# Tuning a minibinder against a plasmid pRiA4b Orf3-like protein

The target is a bacterial plasmid pRiA4b Orf3-like domain-containing protein.

Target sequence: MGKKIYQIQISLKGFKPKIWRRILVPSDILLPDLHKIIQTVMGWTNSHMHQFVKNRKFYSLPYEDNWDEFPINDYRKIKLNYFLKKENDKLVYEYDFGDGWEHEILLEKILPDDNNFQYPECLKGKMNCPPEDCGGVWGYSNMLEILKNPEHAEYEEYIEWLGGEFDPEHFDIDEVNEMLKSRIKAFK

Starting binder: SFRERIRPQLYFFILRRLQWFADNPGHSRVRKKRYFESLRRAFRYLTEDEQEYLQARMEELLR

Structure prediction before any mutation:
């Protein structure tokens, strides 16, 4: 099979309302490059460890000093279409082992290749992404509750850290696509 | 177990991140504090000695 374009949905697990992004990527994109795309659409800075998970196996950059105990599978040459072959196939992406962010990557559609497809493209999304380092799903819920009460002892620290007010429903597709174009190298 | 698999990688990852801040001063205290709090949430996978050492390094960098 030749190259295709995959329409995938990336969603955070364990939080409601659902926080998700729908994007187009090459079917043969390498997992390290997909990781960068996920970081970009989530608004995160790649400042923590991450891994992909499939069939109870873990895929990331191996730590070279980890000799024989629980080896991680080296993901540097693994293409997305090794794991996602048909519609409704799924892959898990985990980021930040302290905050414990888990993402489901769902293959929604397999589309014909397009010679003009040069950058990942966001087609739709909902909800703002939690700020990096906010404490995972529970920390995010706690932050949102505190932000409803300006008299809370931690309110001013959160406002300073966030750089102003935070809208949990904010999603701007043009902003996301501009970030993808500026941060992700052209495919072709 | 997951803890056994990730503990040494996690310890050295955090150590390298803290060393980077030591070598590159001038970062926002508020952002650095939040980032260190996030790293500390993973301390449950580390030994008590590792936690104590990293905590002391973080406190030094936040002065």
């Amino acid at each position: 099979m030749g190259k295709k374009i995959y329409q995938i949905q990336i969603s955070l697990k364990g939080f409601k309302p659902k926080i998700w992004r729908r994007i187009l990527v090459p079917s043969d994109i390498l997992l390290p490059d997909l990781h960068k795309i996920i970081q970009t659409v989530m608004g995160w800075t790649n400042s923590h460890m991450h891994q992909f998970v499939k069939n109870r196996k873990f895929y990331s950059l191996p730590y070279e000093d980890n000799w024989d105990e629980f080896p991680i599978n080296d993901y540097r040459k693994i293409k997305l279409n090794y794991f996602l072959k048909k519609e409704n196939d799924k892959l898990v992406y985990e980021y930040d082992f302290g905050d414990g962010w888990e993402h489901e990557i769902l293959l929604e559609k397999i589309l014909p290749d397009d010679n003009n497809f040069q950058y990942p493209e966001c087609l739709k999304g909902k909800m703002n992404c939690p700020p990096e380092d906010c404490g995972g799903v529970w920390g995010y819920s706690n932050m949102l509750e505190i932000l409803k009460n300006p008299e809370h002892a931690e309110y001013e620290e959160y406002i300073e850290w966030l750089g102003g007010e935070f809208d949990p429903e904010h999603f701007d597709i043009d902003e996301v696509n501009e970030m993808l174009k500026s941060r992700i190298k052209a495919f072709k | 177990s997951f803890r056994e698999r990730i503990r040494p990688q996690l310890y050295f990852f955090i150590l390298r991140r803290l060393q980077w801040f030591a070598d590159n001063p001038g970062h926002s205290r508020v952002r650095k504090k939040r980032y260190f709090e996030s790293l500390r949430r993973a301390f449950r996978y580390l030994t008590e000695d590792e936690q104590e050492y990293l905590q002391a390094r973080m406190e030094e960098l936040l002065r």

All structures and binding changes here are model predictions, not observations.

## 1. Position 34

What happens if the binder's second helix takes R to E at position 34? The candidate is predicted to bind far worse. Binder R34 forms a salt bridge with target E157 and rests against Y158 and W161. Glutamate probably turns that attraction into repulsion, and no reliable pose emerges.

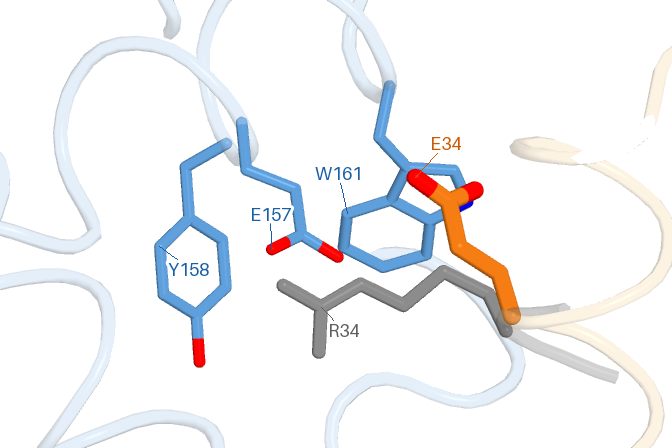
R to E at position 34, overlaid on the baseline pose, with the old side chain gray, the new one orange and target E157, Y158 and W161 blue. Throughout, dashed lines are the polar contacts of just the one model drawn; some don't hold up in repeat predictions, and the text doesn't count them.

## 2. Positions 9 and 35

How about Q to F at position 9 with Y to E at position 35? The calculation strongly disfavors the pair. In the baseline, Q9 lies against target Y63, while Y35 contacts target S47 and H48 and hydrogen-bonds to the S47 backbone. The candidate has no dependable pose, and either replacement could be responsible.

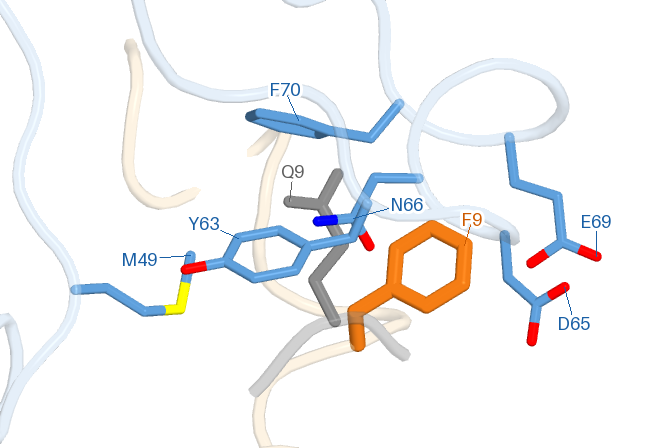
Q to F at position 9, near target M49, Y63 and F70.

## 3. Position 4

Does E to A at position 4, in the first helix, matter? It is predicted to stabilize the complex, and this candidate becomes the baseline. Binder E4 only grazes target F70, and alanine makes no lasting contact, so contacts do not explain the gain. Removing a negative charge near target E69 may help.

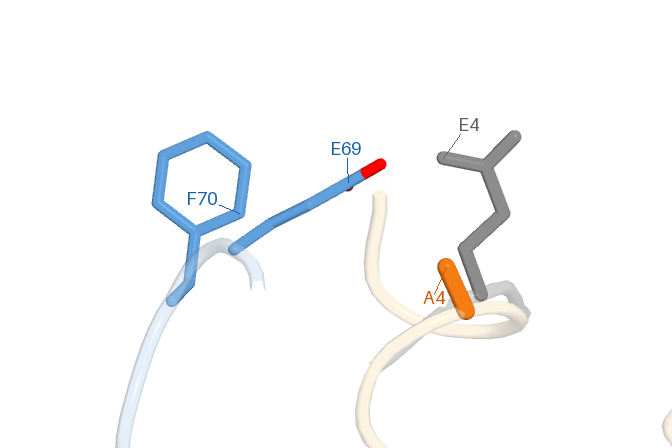
E to A at position 4, near target E69 and F70.

## 4. Position 9

What does Q to N at position 9 do? It brings a large predicted loss, with no trustworthy pose. Asparagine keeps the amide but is one carbon shorter, so it may fail to reach target Y63 as binder Q9 does.

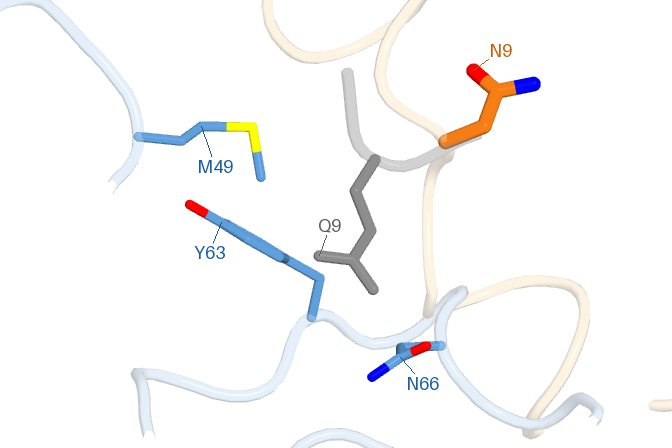
Q to N at position 9, overlaid on the baseline pose, near target M49, Y63 and N66.

## 5. Positions 2 and 39

How does F to E at position 2 fare alongside L to Q at position 39? The score is about level, so the baseline stays. Binder position 2 loses its contact with target F97, while Q39 settles against target H48, which leucine hardly reached. Elsewhere, binder Y35 gains contact with target D133 as binder S38 loses its hydrogen bond to it. Gains and losses may cancel.

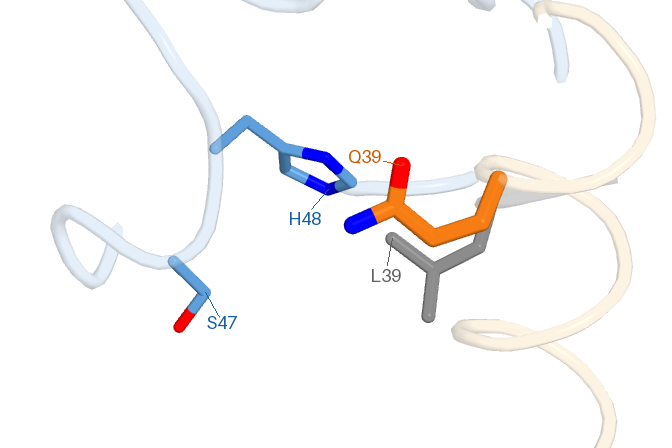
L to Q at position 39, near target S47 and H48.

## 6. Position 41

What follows from R to Q at position 41, in the second helix? It is predicted to destabilize the complex severely. Binder R41 lies against target G98 and G135, forms a salt bridge with D99 and hydrogen-bonds to the D133 backbone. Shorter, neutral glutamine cannot supply that salt bridge, which may be why the pose becomes uncertain.

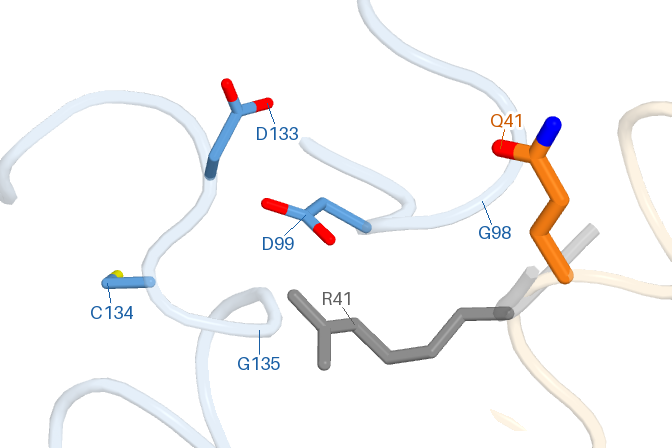
R to Q at position 41, near target D99, D133 and G135.

## 7. Positions 33 and 41

What about K to E at position 33 with R to M at position 41? This candidate is far inferior by the score and lacks a reliable pose. The replacements remove the binder's salt bridges from K33 to target E157 and from R41 to target D99. Their separate costs are unknown.

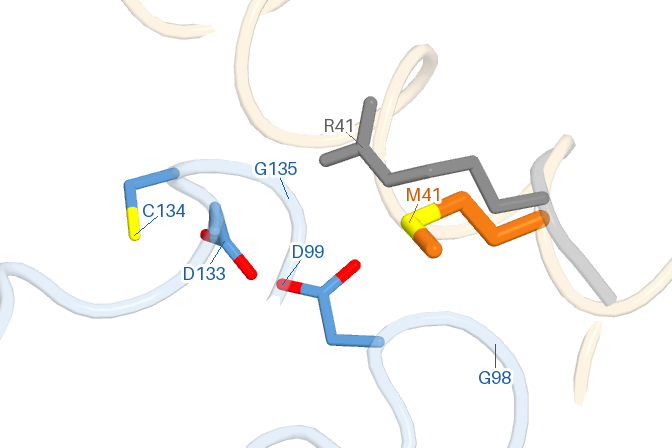
R to M at position 41, overlaid on the baseline pose, near target D99, D133 and G135.

## 8. Positions 10 and 41

Where do L to H at position 10 and R to A at position 41 lead? Predicted binding is much worse, with no convincing pose. Histidine is more polar than the leucine that meets target M49, and alanine cannot reproduce arginine's bonds to target D99 and D133. Both may contribute.

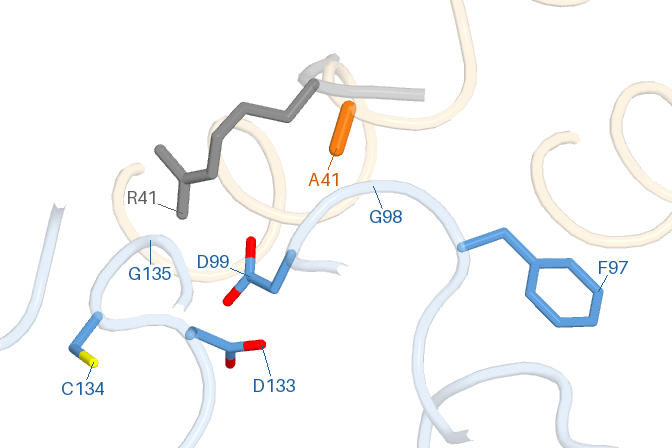
R to A at position 41, overlaid on the baseline pose, near target G98, D99 and D133.

## 9. Position 4

Does A to R at position 4 shift the balance? The calculation is essentially indifferent, and alanine stays. Arginine just brushes target D68, while binder F13 loses contact with target S47. Positive charge here seems to offer little over a neutral residue.

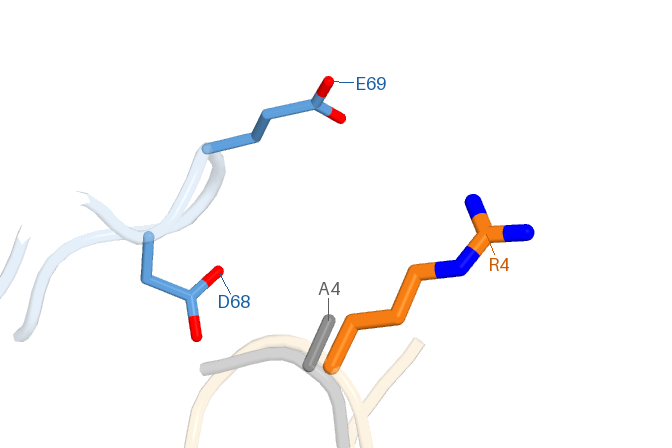
A to R at position 4, near target D68 and E69.

## 10. Position 41

How does R to Y at position 41 compare? It is heavily disfavored by the calculation. Tyrosine still covers target G98 and G135, but the salt bridge to D99 and backbone bond to D133 vanish. Binder F13, S38 and Y45 also lose contacts. Filling the space is apparently not enough.

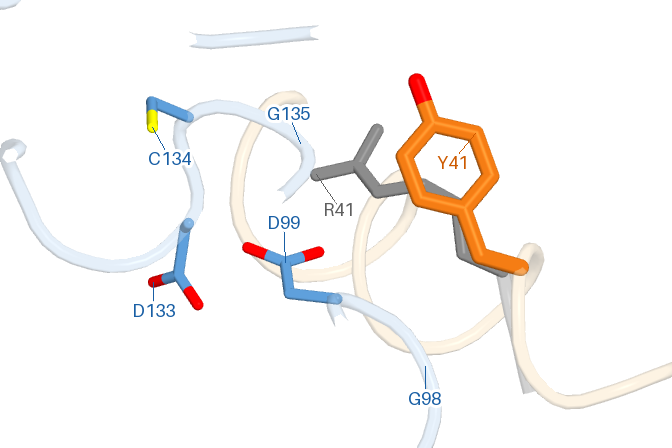
R to Y at position 41, near target G98, D99 and G135.

## 11. Position 31

What comes of R to L at position 31, in the second helix? The predicted loss is large, and the pose is uncertain. Binder R31 hydrogen-bonds to the backbone of target W161. A leucine side chain cannot do so, which is a plausible cause.

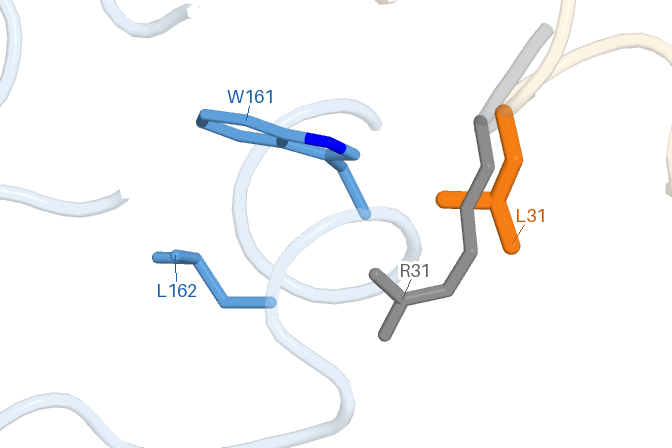
R to L at position 31, overlaid on the baseline pose, near target W161 and L162.

## 12. Position 6

What is the effect of I to L at position 6, in the first helix? The candidate is predicted to bind far worse and has no dependable pose. Binder I6 sits against target F97. Leucine is similarly hydrophobic but branches differently, so shape may matter, though the contacts cannot confirm this.

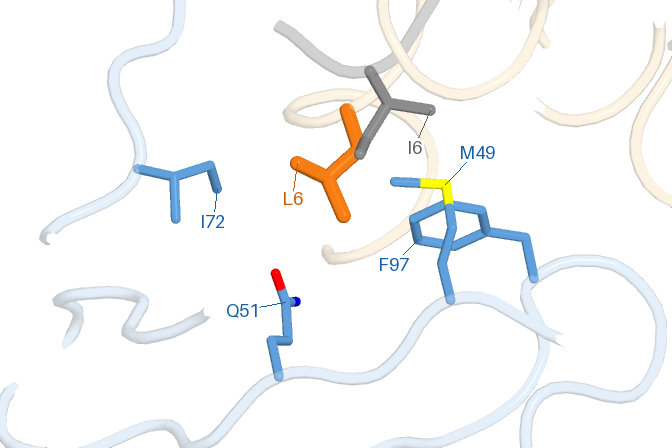
I to L at position 6, near target M49, I72 and F97.

## 13. Position 41

And R to K at position 41? It is inferior by the score, though less so than glutamine or tyrosine. Lysine keeps the salt bridge to target D99 and the contact with G98, but hydrogen-bonds to the backbone of G135 instead of D133. Binder S38 also loses its bond to target D133. Charge seems to do part of the job, with arginine's broad guanidinium group fitting better.

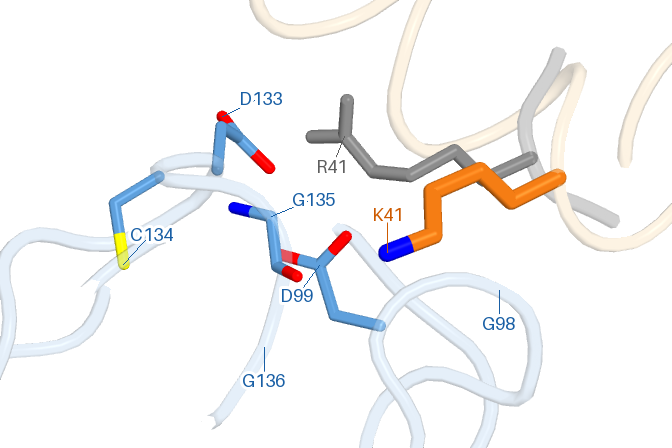
R to K at position 41, near target D99, D133 and G135.

## 14. Positions 4 and 41

What if A to K at position 4 accompanies R to Y at position 41? The pair is predicted to destabilize the complex greatly. Binder K4 reaches target F70, but Y41 again lacks the bonds to target D99 and D133. Tyrosine alone also gives a large predicted loss, and lysine does not rescue it.

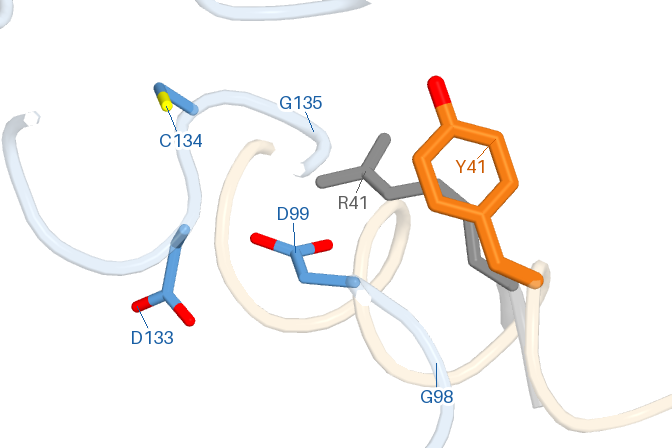
R to Y at position 41, near target G98, D99 and D133.

## 15. Positions 30 and 34

How do V to I at position 30 and R to F at position 34 perform? The calculation favors them, and both enter the baseline. Binder I30 keeps valine's contacts with target E160 and W161 and adds E157. Binder F34 gives up the salt bridge but lies against target E157, Y158 and W161, and binder L39 now meets target H48. Fuller nonpolar coverage of the aromatic helix may outweigh the lost charge pair, though neither replacement can be credited alone.

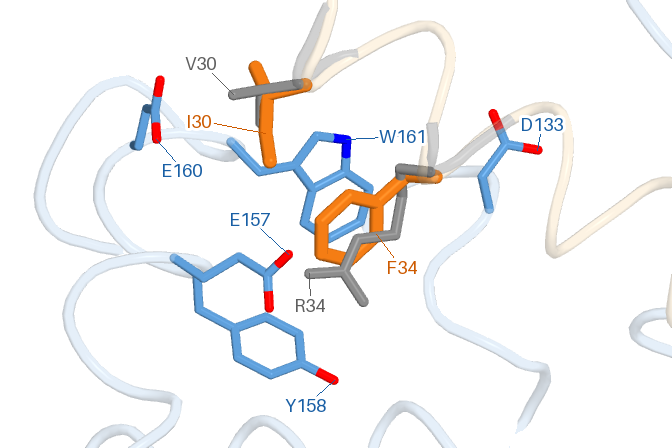
V to I at position 30 and R to F at position 34, near target E157, Y158, E160 and W161.

## 16. Positions 5 and 8

What results from R to W at position 5 with P to R at position 8? There is a steep predicted loss and no reliable pose. In the baseline, R5 hydrogen-bonds to target Q51 and lies across F58, F70 and I72, while binder P8 skims target W67. Either replacement could disturb this part of the first helix.

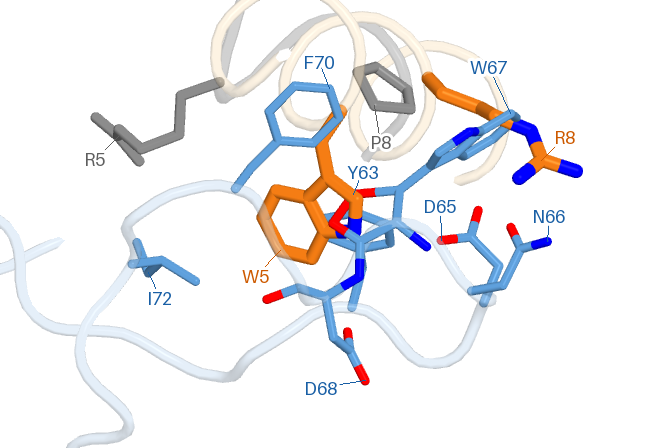
R to W at position 5 and P to R at position 8, overlaid on the baseline pose, near target W67, F70 and I72.

## 17. Position 8

What does P to R at position 8 do by itself? It is far inferior by the score, again with an uncertain pose. Proline's faint contact with target W67 hardly explains this; its rigid ring may shape the helix. This replacement could account for the previous result, leaving the effect of tryptophan at position 5 unknown.

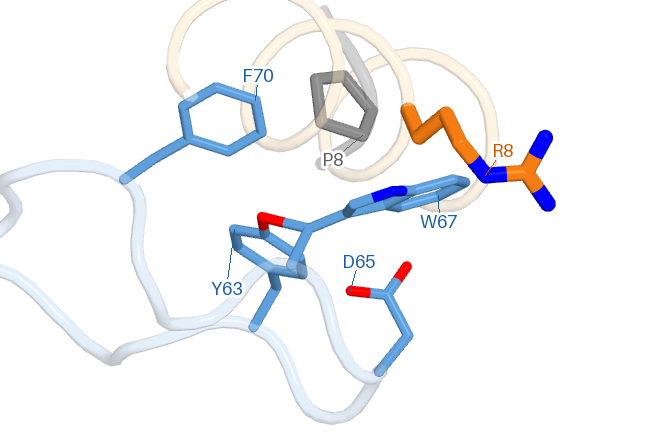
P to R at position 8, overlaid on the baseline pose, near target Y63, D65 and W67.

## What the predictions favor

The best design is candidate 15, carrying E to A at position 4, V to I at position 30 and R to F at position 34. It is predicted to bind far better than the start, with a confidently modelled interface.

Final binder: SFRARIRPQLYFFILRRLQWFADNPGHSRIRKKFYFESLRRAFRYLTEDEQEYLQARMEELLR

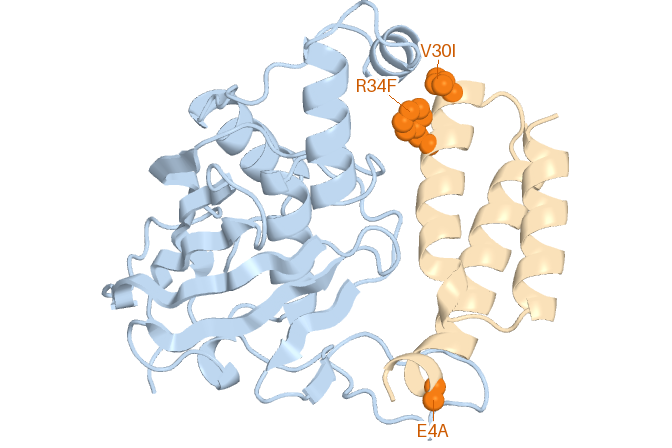
The final complex, with the target pale blue, the binder pale orange and side chains that differ from the start as orange spheres.

On the binder's second helix, the predictions favor arginine at 41 for the target loops around D99 and D133, and arginine at 31 for the backbone of target W161. Nonpolar I30 and F34 together suit the target's aromatic helix. Binder K33, Y35 and S38 add modelled polar bonds, though none is tested alone.

On the first helix, the calculation prefers isoleucine at 6 against target F97, proline at 8, glutamine at 9 against target Y63, and alanine over glutamate at 4. Binder R5, L10 and F13 also carry the modelled interface, their individual contributions untested.

The predictions argue against glutamate at 34, leucine at 31, arginine at 8 and every alternative tried at 41. Even conservative replacements, such as leucine at 6 or asparagine at 9, bring large predicted losses.